Designing a minibinder against a bacterial DinB-like domain-containing protein

Target sequence: MQVIINASINTLKKSETLLSQLSNEELTNISIGPYYSSIGSHLRHIFDFYNCIFCEEKGVIDLTSRERNTKVESCCLTASEHLTHIINKLNDFNTENKNIVVIDDLGTGKTKINYTIEALFAQANSHAIHHYAIINYIIDQLGIKVADCEFGYNPSTPKR

Starting binder sequence: GFDDEFEQFYQEMLNMLQFLMENHDRFFDDGDGNDGDFDQFLDDFFEMFDQFFEEFLDRRRAQQ

The two are predicted to dock like this:
Amino acid sequence: MQVIINASINTLKKSETLLSQLSNEELTNISIGPYYSSIGSHLRHIFDFYNCIFCEEKGVIDLTSRERNTKVESCCLTASEHLTHIINKLNDFNTENKNIVVIDDLGTGKTKINYTIEALFAQANSHAIHHYAIINYIIDQLGIKVADCEFGYNPSTPKR
Amino acid sequence: GFDDEFEQFYQEMLNMLQFLMENHDRFFDDGDGNDGDFDQFLDDFFEMFDQFFEEFLDRRRAQQ
């Protein structure tokens, strides 16, 4: 359990470095297709997933009922503060694995799915990495220079 | 025109796909050779492409 929590924290910390180097104008830019979505919107989607996990009640997590903090999309400072809040909640999270019921919409309506909390955190980490790939594309297309940081490069991973 | 909009959408999707294919090592390879997360990402990517294409066709029908 702690290994998966630490993986999430390490993944989320990449956003810290990014947010420290972006302007609000870069965060909110929607000019890059195919989705015309901003870096800020992708970060908010990542944060909303983790916030759903933190809203667990009586062994149930509802991924279809996300509260949205749209100010995260428009302000690097607000996004950084929210990111810090999420990391603090992860550091304080109960590390015992347990069975939970997840409510999700798999394209055909709401469905109840049996999960472990570890499996859900693994999904949250993968979900974040998928958004980071899109964010990296947006950064490349806008010509934004991000210092050699963990965001677009994992120096411990061998190149093939 | 509408055909120009589709052409632009298609070229933008291909450009993004090419970037992701060229850079997947940076995002999805954690050193044990498992590309499963990238394969799932590609499936999601093509599903989104199909959804955008259907939306594109719906707009074309509305314009007649």
């Amino acid at each position: 359990m702690q290994v998966i929590i630490n993986a999430s924290i390490n993944t989320l910390k990449k956003s810290e470095t990014l947010l420290s180097q972006l302007s609000n104008e870069e965060l909110t830019n929607i000019s890059i297709g195919p989705y015309y979505s901003s870096i800020g919107s992708h970060l908010r989607h990542i944060f909303d997933f983790y916030n759903c996990i933190f809203c667990e009640e009586k062994g149930v997590i509802d991924l279809t009922s996300r509260e949205r903090n749209t100010k995260v999309e428009s302000c690097c400072l607000t996004a950084s503060e929210h990111l810090t809040h999420i990391i603090n909640k992860l550091n304080d999270f109960n590390t015992e694995n347990k069975n939970i019921v997840v409510i999700d919409d798999l394209g055909t309506g709401k469905t109840k799915i049996n999960y472990t909390i570890e499996a859900l955190f693994a999904q949250a980490n993968s979900h974040a990495i998928h958004h980071y790939a899109i964010i990296n594309y947006i950064i490349d297309q806008l010509g934004i220079k991000v210092a050699d940081c963990e965001f677009g490069y994992n120096p411990s991973t061998p190149k093939r | 025109g509408f055909d120009d909009e589709f052409e632009q959408f298609y070229q933008e999707m291909l450009n993004m796909l090419q970037f992701l294919m060229e850079n997947h090592d940076r995002f999805f390879d954690d050193g044990d050779g498992n590309d499963g997360d990238f394969d799932q990402f590609l499936d999601d990517f093509f599903e989104m492409f199909d959804q955008f294409f259907e939306e594109f066709l719906d707009r074309r029908r509305a314009q007649q």

All structures and binding outcomes here are computed predictions, and none has been measured.

1. The first design swaps binder Met13 to Trp and Asp37 to Leu. Its parent, the starting sequence, has no reliable pose from which to read contacts. With both swaps in place, predicted binding is far stronger, and this design becomes the parent. Trp13, in helix 1, packs against target Pro34 and Tyr35, while Leu37, in helix 2, grazes target Ser126 and Ile129. Added nonpolar surface probably helps, though neither swap is tested alone.

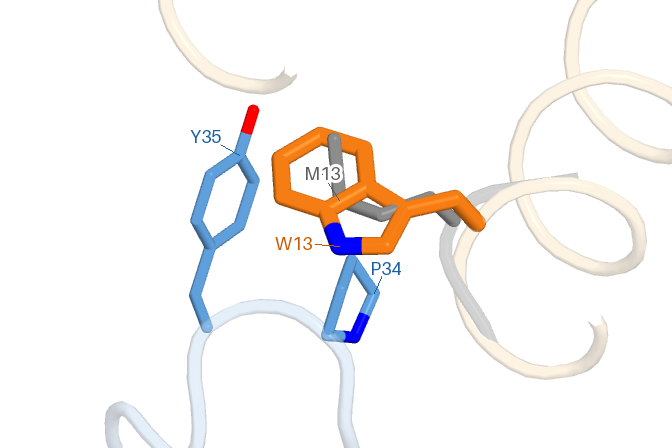
Met13 to Trp beside Pro34 and Tyr35, with the old side chain gray, the new one orange and target residues blue. These views use one predicted model apiece and draw its polar contacts as dashes; the text goes by what most predictions agree on, which may be fewer bonds.

2. Next come Met16 to Ala and Leu20 to Phe in helix 1. Met16 touches target Pro34, Tyr35, Ile134 and Tyr137, while Leu20 only brushes Ala133. Grafting these swaps onto the parent improves its modelled grip, and both are kept. Ala16 retains Pro34, Tyr137 and a backbone hydrogen bond to Tyr137. Phe20 packs against Tyr35, Ala133 and Tyr137, while binder Trp13 largely withdraws. The smaller residue may make room for the ring one helical turn away.

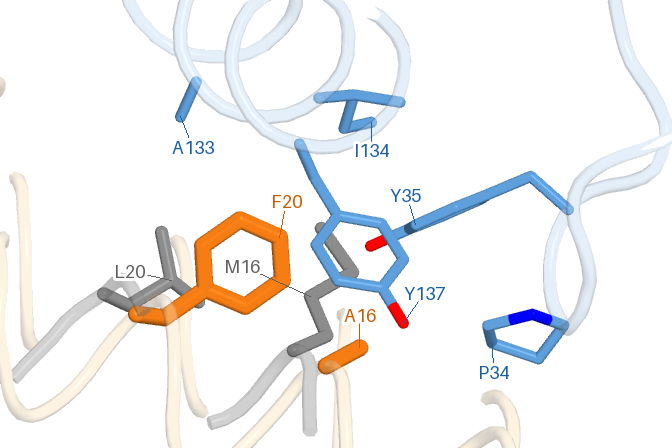
Met16 to Ala and Leu20 to Phe among target Pro34, Tyr35, Ala133, Ile134 and Tyr137.

3. This design swaps Phe27 to Met, Asp29 to Gly and Asp44 to Val. Phe27 rests on target Ala133, Asn136 and Gly152, loop residue Asp29 has no lasting partner, and Asp44 skims His130. Introduce all three and you get a large decline in predicted binding. Met27 keeps only Ala133, Val44 loses His130, and binder Phe20 leaves Tyr35. A new backbone hydrogen bond from Gly29 to target Thr157 apparently cannot offset the thinner packing.

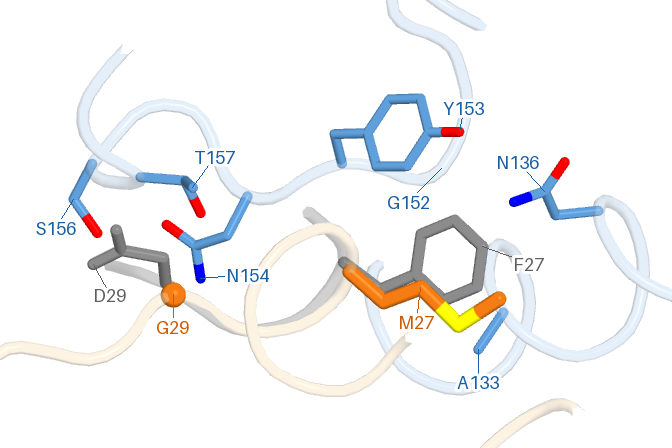
Phe27 to Met and Asp29 to Gly near target Ala133, Asn136, Gly152 and Thr157.

4. The swaps are Gly31 to Glu, at a loop position without steady contacts, and Met48 to Asp, where helix 2 meets target Pro34 and Tyr35. With these in place, computed binding is weaker than the parent's. Glu31 finds no partner. Asp48 packs against and hydrogen-bonds to Tyr35 but gives up Pro34, and binder Phe20 again loses Tyr35. That lost aromatic contact may matter, as may the loss of a flexible loop glycine.

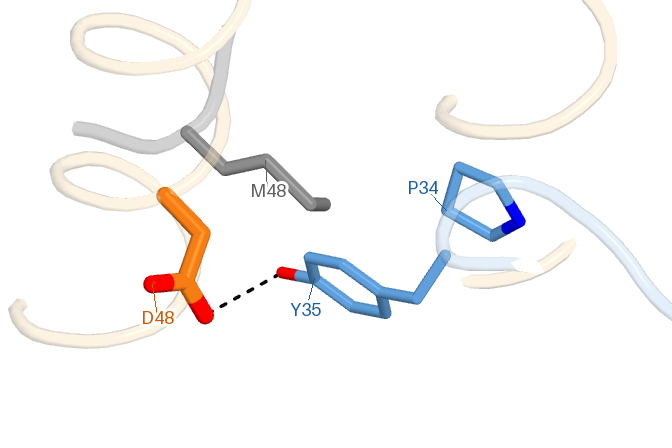
Met48 to Asp beside target Pro34 and Tyr35.

5. Here the swaps are Phe19 to Trp and Phe27 to Leu. Phe19 lies against target Asn136, Tyr137 and Asp140, and Phe27 against Ala133, Asn136 and Gly152. Grafting them onto the parent loosens its predicted grip. Trp19 keeps its partners and adds a hydrogen bond to Asp140, while Leu27 loses Gly152. Binder Gln8 and Asn15 lose hydrogen bonds to target Tyr36 and Gln141, respectively, so the larger ring may be nudging helix 1.

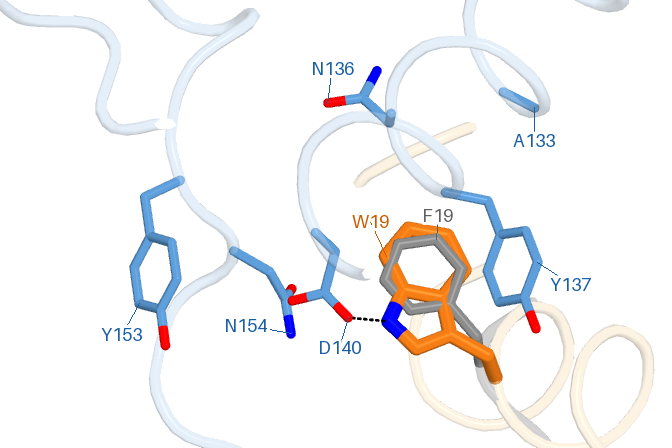
Phe19 to Trp near target Asn136, Tyr137 and Asp140.

6. Now take Asn23 to Gln and Asp44 to Thr. Asn23 has no steady partner, and Asp44 lightly touches target His130. The result is a steep decline in modelled binding, with no dependable pose. Such sparse contacts do not explain the loss, although Thr, like Val in design 3, branches close to the backbone and may sit poorly in helix 2.

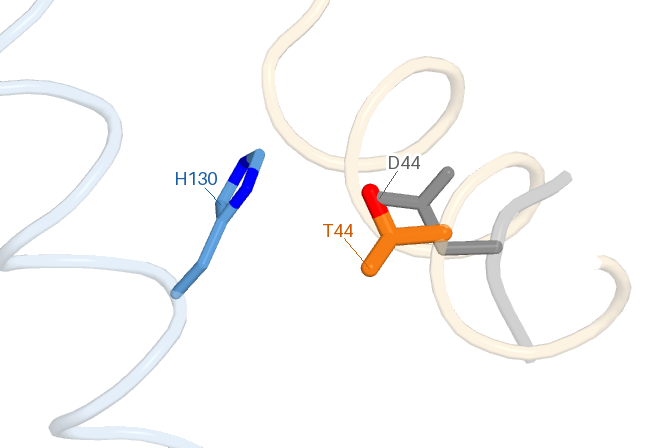
Asp44 to Thr beside target His130.

7. This design combines Asp25 to Glu, Phe27 to His and Phe41 to Asn. Asp25 forms a salt bridge with target Arg160, Phe27 covers Ala133, Asn136 and Gly152, and Phe41 packs against His130, Ala133 and Ile134. With these swaps in place, predicted binding is far weaker, and no trustworthy pose emerges. Glu preserves the charge, so the likelier cause is placing polar side chains where phenyl rings covered the target helix.

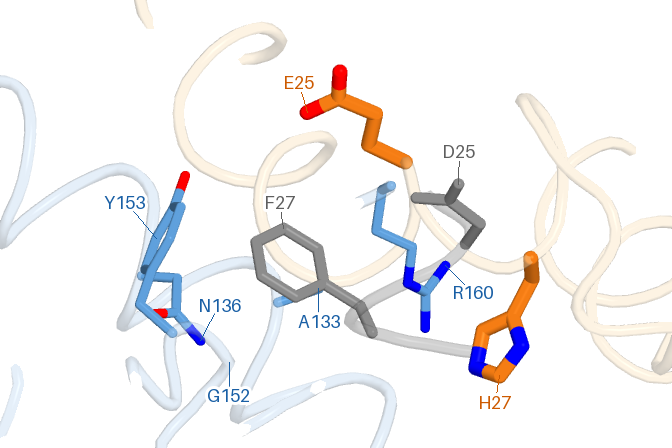
Phe27 to His and Asp25 to Glu, overlaid on the parent's pose near target Ala133, Asn136, Gly152 and Arg160.

8. The swaps Asp25 to Thr and Arg26 to Pro fall late in helix 1. Asp25 pairs with target Arg160, and Arg26 lies along Gly152 and Tyr153. Grafting them on greatly loosens the computed grip and leaves the pose uncertain. Thr cannot form the salt bridge, and proline lacks the backbone NH that a helix needs, so either could be responsible.

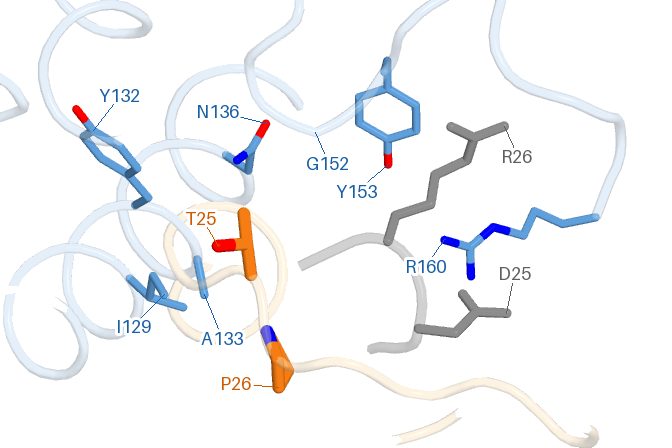
Arg26 to Pro and Asp25 to Thr, overlaid on the parent's pose near target Gly152, Tyr153 and Arg160.

9. Next are Trp13 to Tyr, Phe27 to Leu and Met48 to Asp. Trp13 grazes target Pro34, Phe27 touches Ala133, Asn136 and Gly152, and Met48 touches Pro34 and Tyr35. Introduce these and you get an improvement in predicted binding, making this the new parent. Tyr13 still grazes Pro34, Leu27 keeps Ala133 and Asn136, and Asp48 leaves the interface. In helix 2, binder Phe52 gains Pro34 and Tyr35, and Arg59 gains Tyr36, suggesting a better seat on that target loop. Leu27 and Asp48 also appeared in weaker designs, so their effects may depend on context.

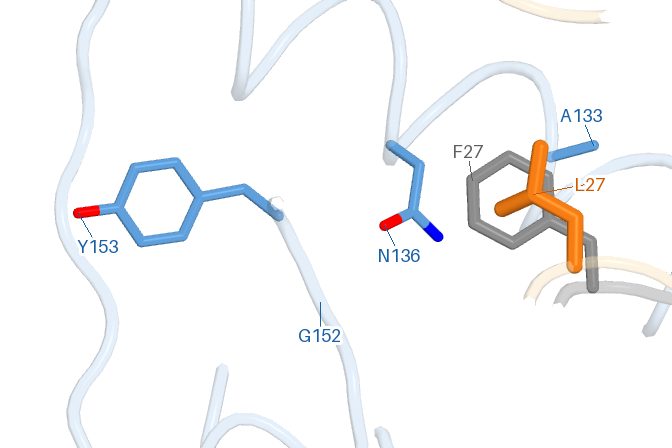
Phe27 to Leu near target Ala133, Asn136, Gly152 and Tyr153.

10. This design swaps Tyr13 to Trp and Gly31 to Glu. Tyr13 brushes target Pro34, and Gly31 has no steady partner. With both in place, modelled binding is much weaker. Glu31 stays unpaired and Trp13 packs against Pro34, but binder Ala16, Phe20 and Leu37 lose Pro34, Tyr35 and Ile129, respectively. The bulkier ring may gain its contact at their expense.

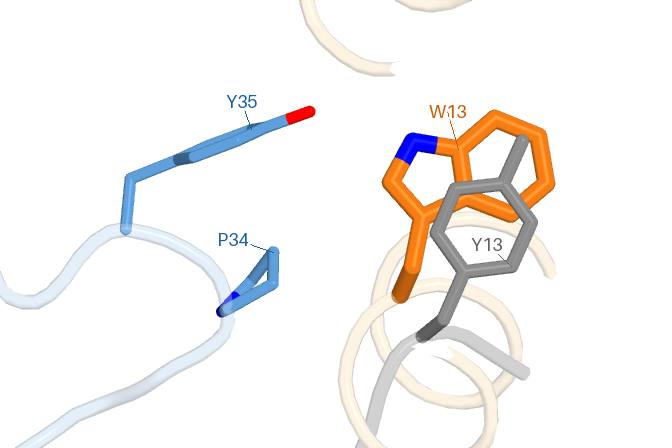
Tyr13 to Trp beside target Pro34 and Tyr35.

11. Now Tyr13 to Trp accompanies Asp4 to Gln. Asp4 holds no target residue, and Tyr13 only skims Pro34. Grafting the pair onto the parent sharply loosens its predicted grip. Gln4 finds no partner, and Trp13 grazes Pro34 and Tyr35. Binder Phe9 and Glu12 gain Pro34 while Ala16 and Phe52 lose it, and Phe20 leaves Tyr35. The target loop seems to trade central contacts for peripheral ones.

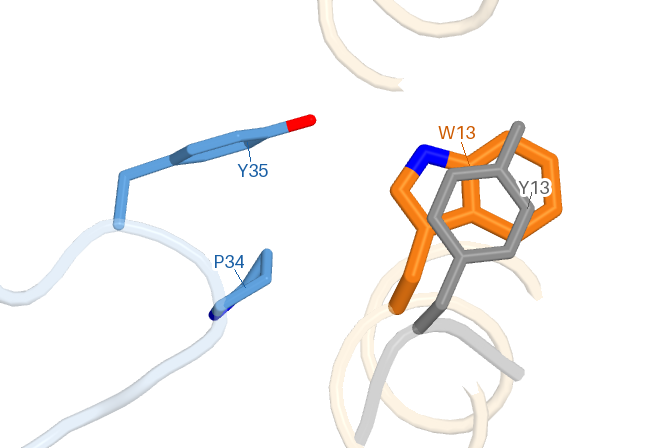
Tyr13 to Trp near target Pro34 and Tyr35.

12. Helix 2 receives Leu37 to Phe, Phe52 to Tyr and Arg59 to Phe. Leu37 touches target Ile129, Phe52 touches Pro34 and Tyr35, and Arg59 touches Tyr36. What follows is a decline in computed binding. All keep their partners, Phe37 adds Ser126, and Phe59 adds Ile30, but binder Leu27 loses Ala133. Extra bulk may disturb the neighboring fit, though the contacts offer little explanation.

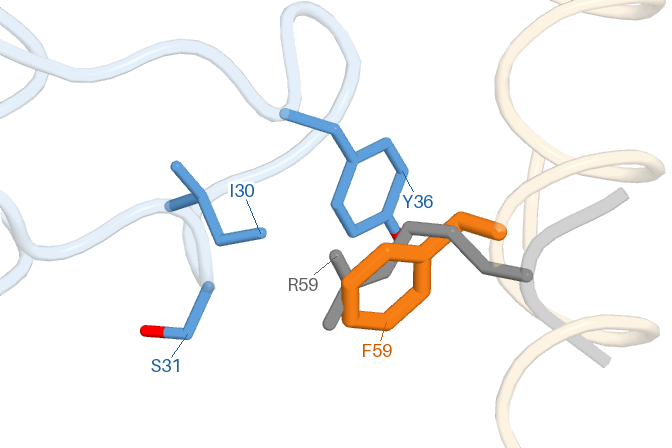
Arg59 to Phe near target Ile30, Ser31 and Tyr36.

13. The swaps are Phe28 to Thr, Phe56 to Leu and Arg59 to Val. Phe28 packs against target Ile129 and Ala133, Phe56 brushes Tyr36, and Arg59 lies against it. With these in place, predicted binding is far weaker and the pose is unresolved. Each side chain shrinks, probably removing support at both ends of the interface.

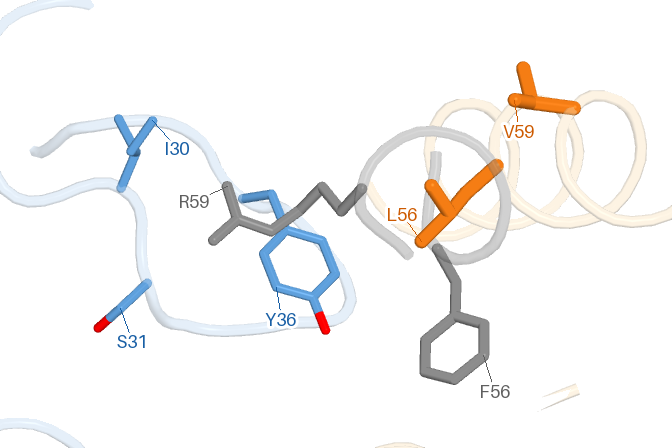
Arg59 to Val and Phe56 to Leu, overlaid on the parent's pose near target Ile30, Ser31 and Tyr36.

14. This design pairs Glu7 to Gln with Tyr13 to Trp. Glu7 has no steady partner, and Tyr13 lightly touches target Pro34. Grafting them on loosens the modelled grip. Their own contacts are unchanged, but binder Asn15 loses its hydrogen bonds to Tyr137 and Gln141, and Phe20 loses Tyr35. Each return to Trp13 has broken that Phe20 contact, suggesting that Tyr suits this parent better, although a second swap was always present.

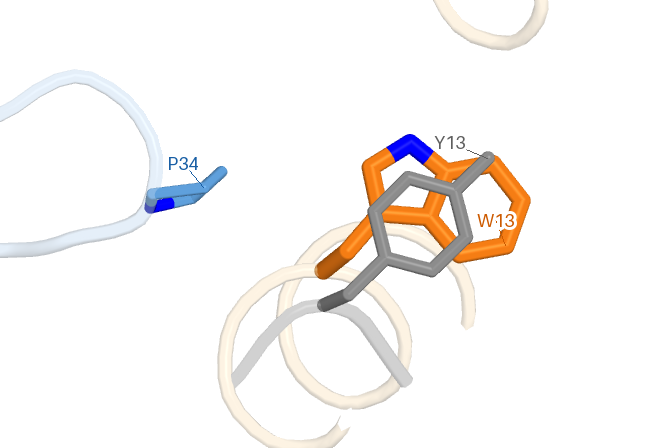
Tyr13 to Trp beside target Pro34.

15. Next are Leu37 to Asn and Arg59 to Gly, replacing residues that rest on target Ile129 and Tyr36, respectively. Introduce them and you get a large decline in predicted binding. Asn37 hydrogen-bonds to Ser126 and His130, Gly59 has no lasting contact, and the pose shifts, separating binder Arg26 from Tyr153 and Asp44 from His130. Polar groups must shed water to pair, so the new bonds probably fail to repay the lost packing.

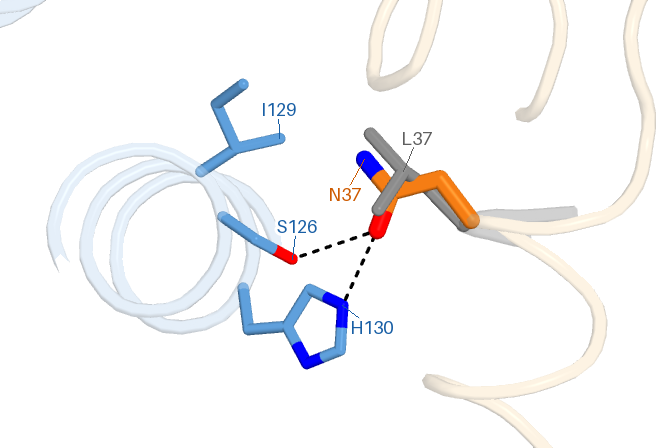
Leu37 to Asn near target Ser126, Ile129 and His130.

16. Here the swaps are Ala16 to Gln and Leu27 to Val. Ala16 nestles against target Pro34 and Tyr137, and Leu27 against Ala133 and Asn136. With both in place, computed binding is far weaker, with no reliable pose. Met once fitted at position 16, but a long polar side chain may not fit alongside Phe20, and Val may be too short at 27.

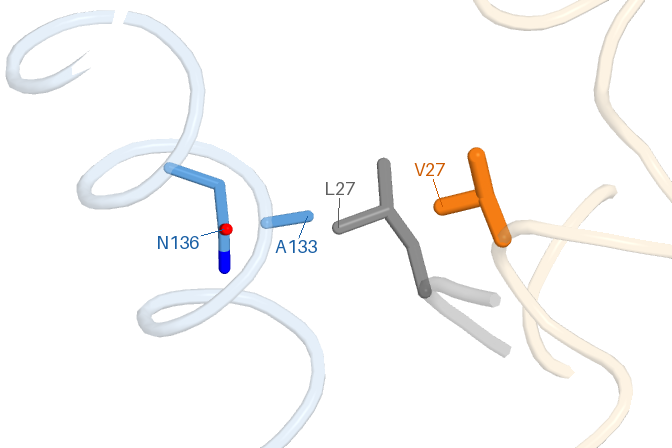
Leu27 to Val, overlaid on the parent's pose near target Ala133 and Asn136.

17. This design swaps Tyr13 to Arg and Leu37 to Asp. Tyr13 grazes target Pro34, and Leu37 packs against Ile129. Grafting these charges onto the parent greatly loosens its predicted grip, and no pose is credible. Both probably face unfavorable nonpolar neighbors. The starting sequence, also with Asp37, likewise lacked a convincing pose.

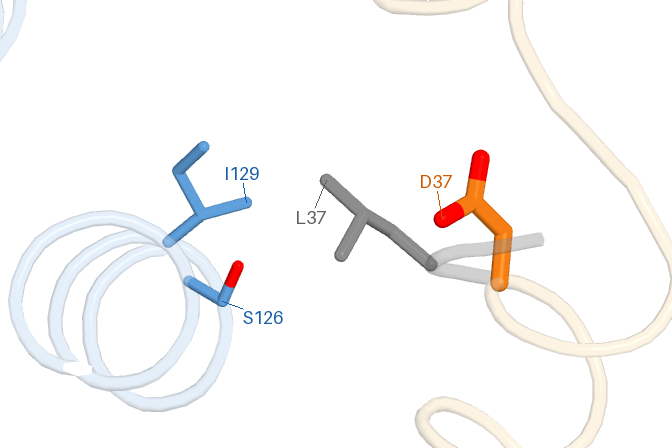
Leu37 to Asp, overlaid on the parent's pose near target Ser126 and Ile129.

The best overall is design 9: GFDDEFEQFYQEYLNALQFFMENHDRLFDDGDGNDGLFDQFLDDFFEDFDQFFEEFLDRRRAQQ

It differs from the start at Tyr13, Ala16, Phe20, Leu27, Leu37 and Asp48. Its predicted binding is far stronger than the start's, and its interface is modelled with confidence.

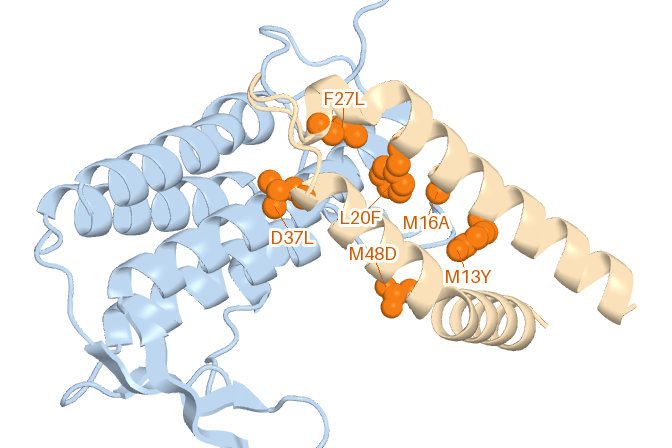
The final complex, with the target pale blue, the binder pale orange and side chains that differ from the start as orange spheres.

The predictions favor nonpolar coverage of the target helix from Ile129 to Tyr137. Binder Phe19, Phe20, Phe28 and Phe41 supply aromatic rings, Leu27 and Leu37 supply medium-sized aliphatic groups, and small Ala16 fits against Pro34 and Tyr137. On the target's loop, Tyr35 takes rings from binder Phe20, Phe45 and Phe52, while Tyr36 takes the long side chain of Arg59. Around the rim, binder Glu12 hydrogen-bonds to Tyr36, Asn15 hydrogen-bonds to Tyr137 and Gln141, Arg26 rests on Tyr153, and Asp44 rests on His130.

Because swaps came in groups, the warnings are tentative. The predictions disfavor polar residues at binder positions 16, 27, 28, 37 and 41, proline at 26, Val or Thr at 44, short side chains at 59, and Trp at 19 or, in the final setting, at 13. Above all, they favor preserving the central packing, especially binder Phe20 against target Tyr35, over adding a hydrogen bond or a larger ring.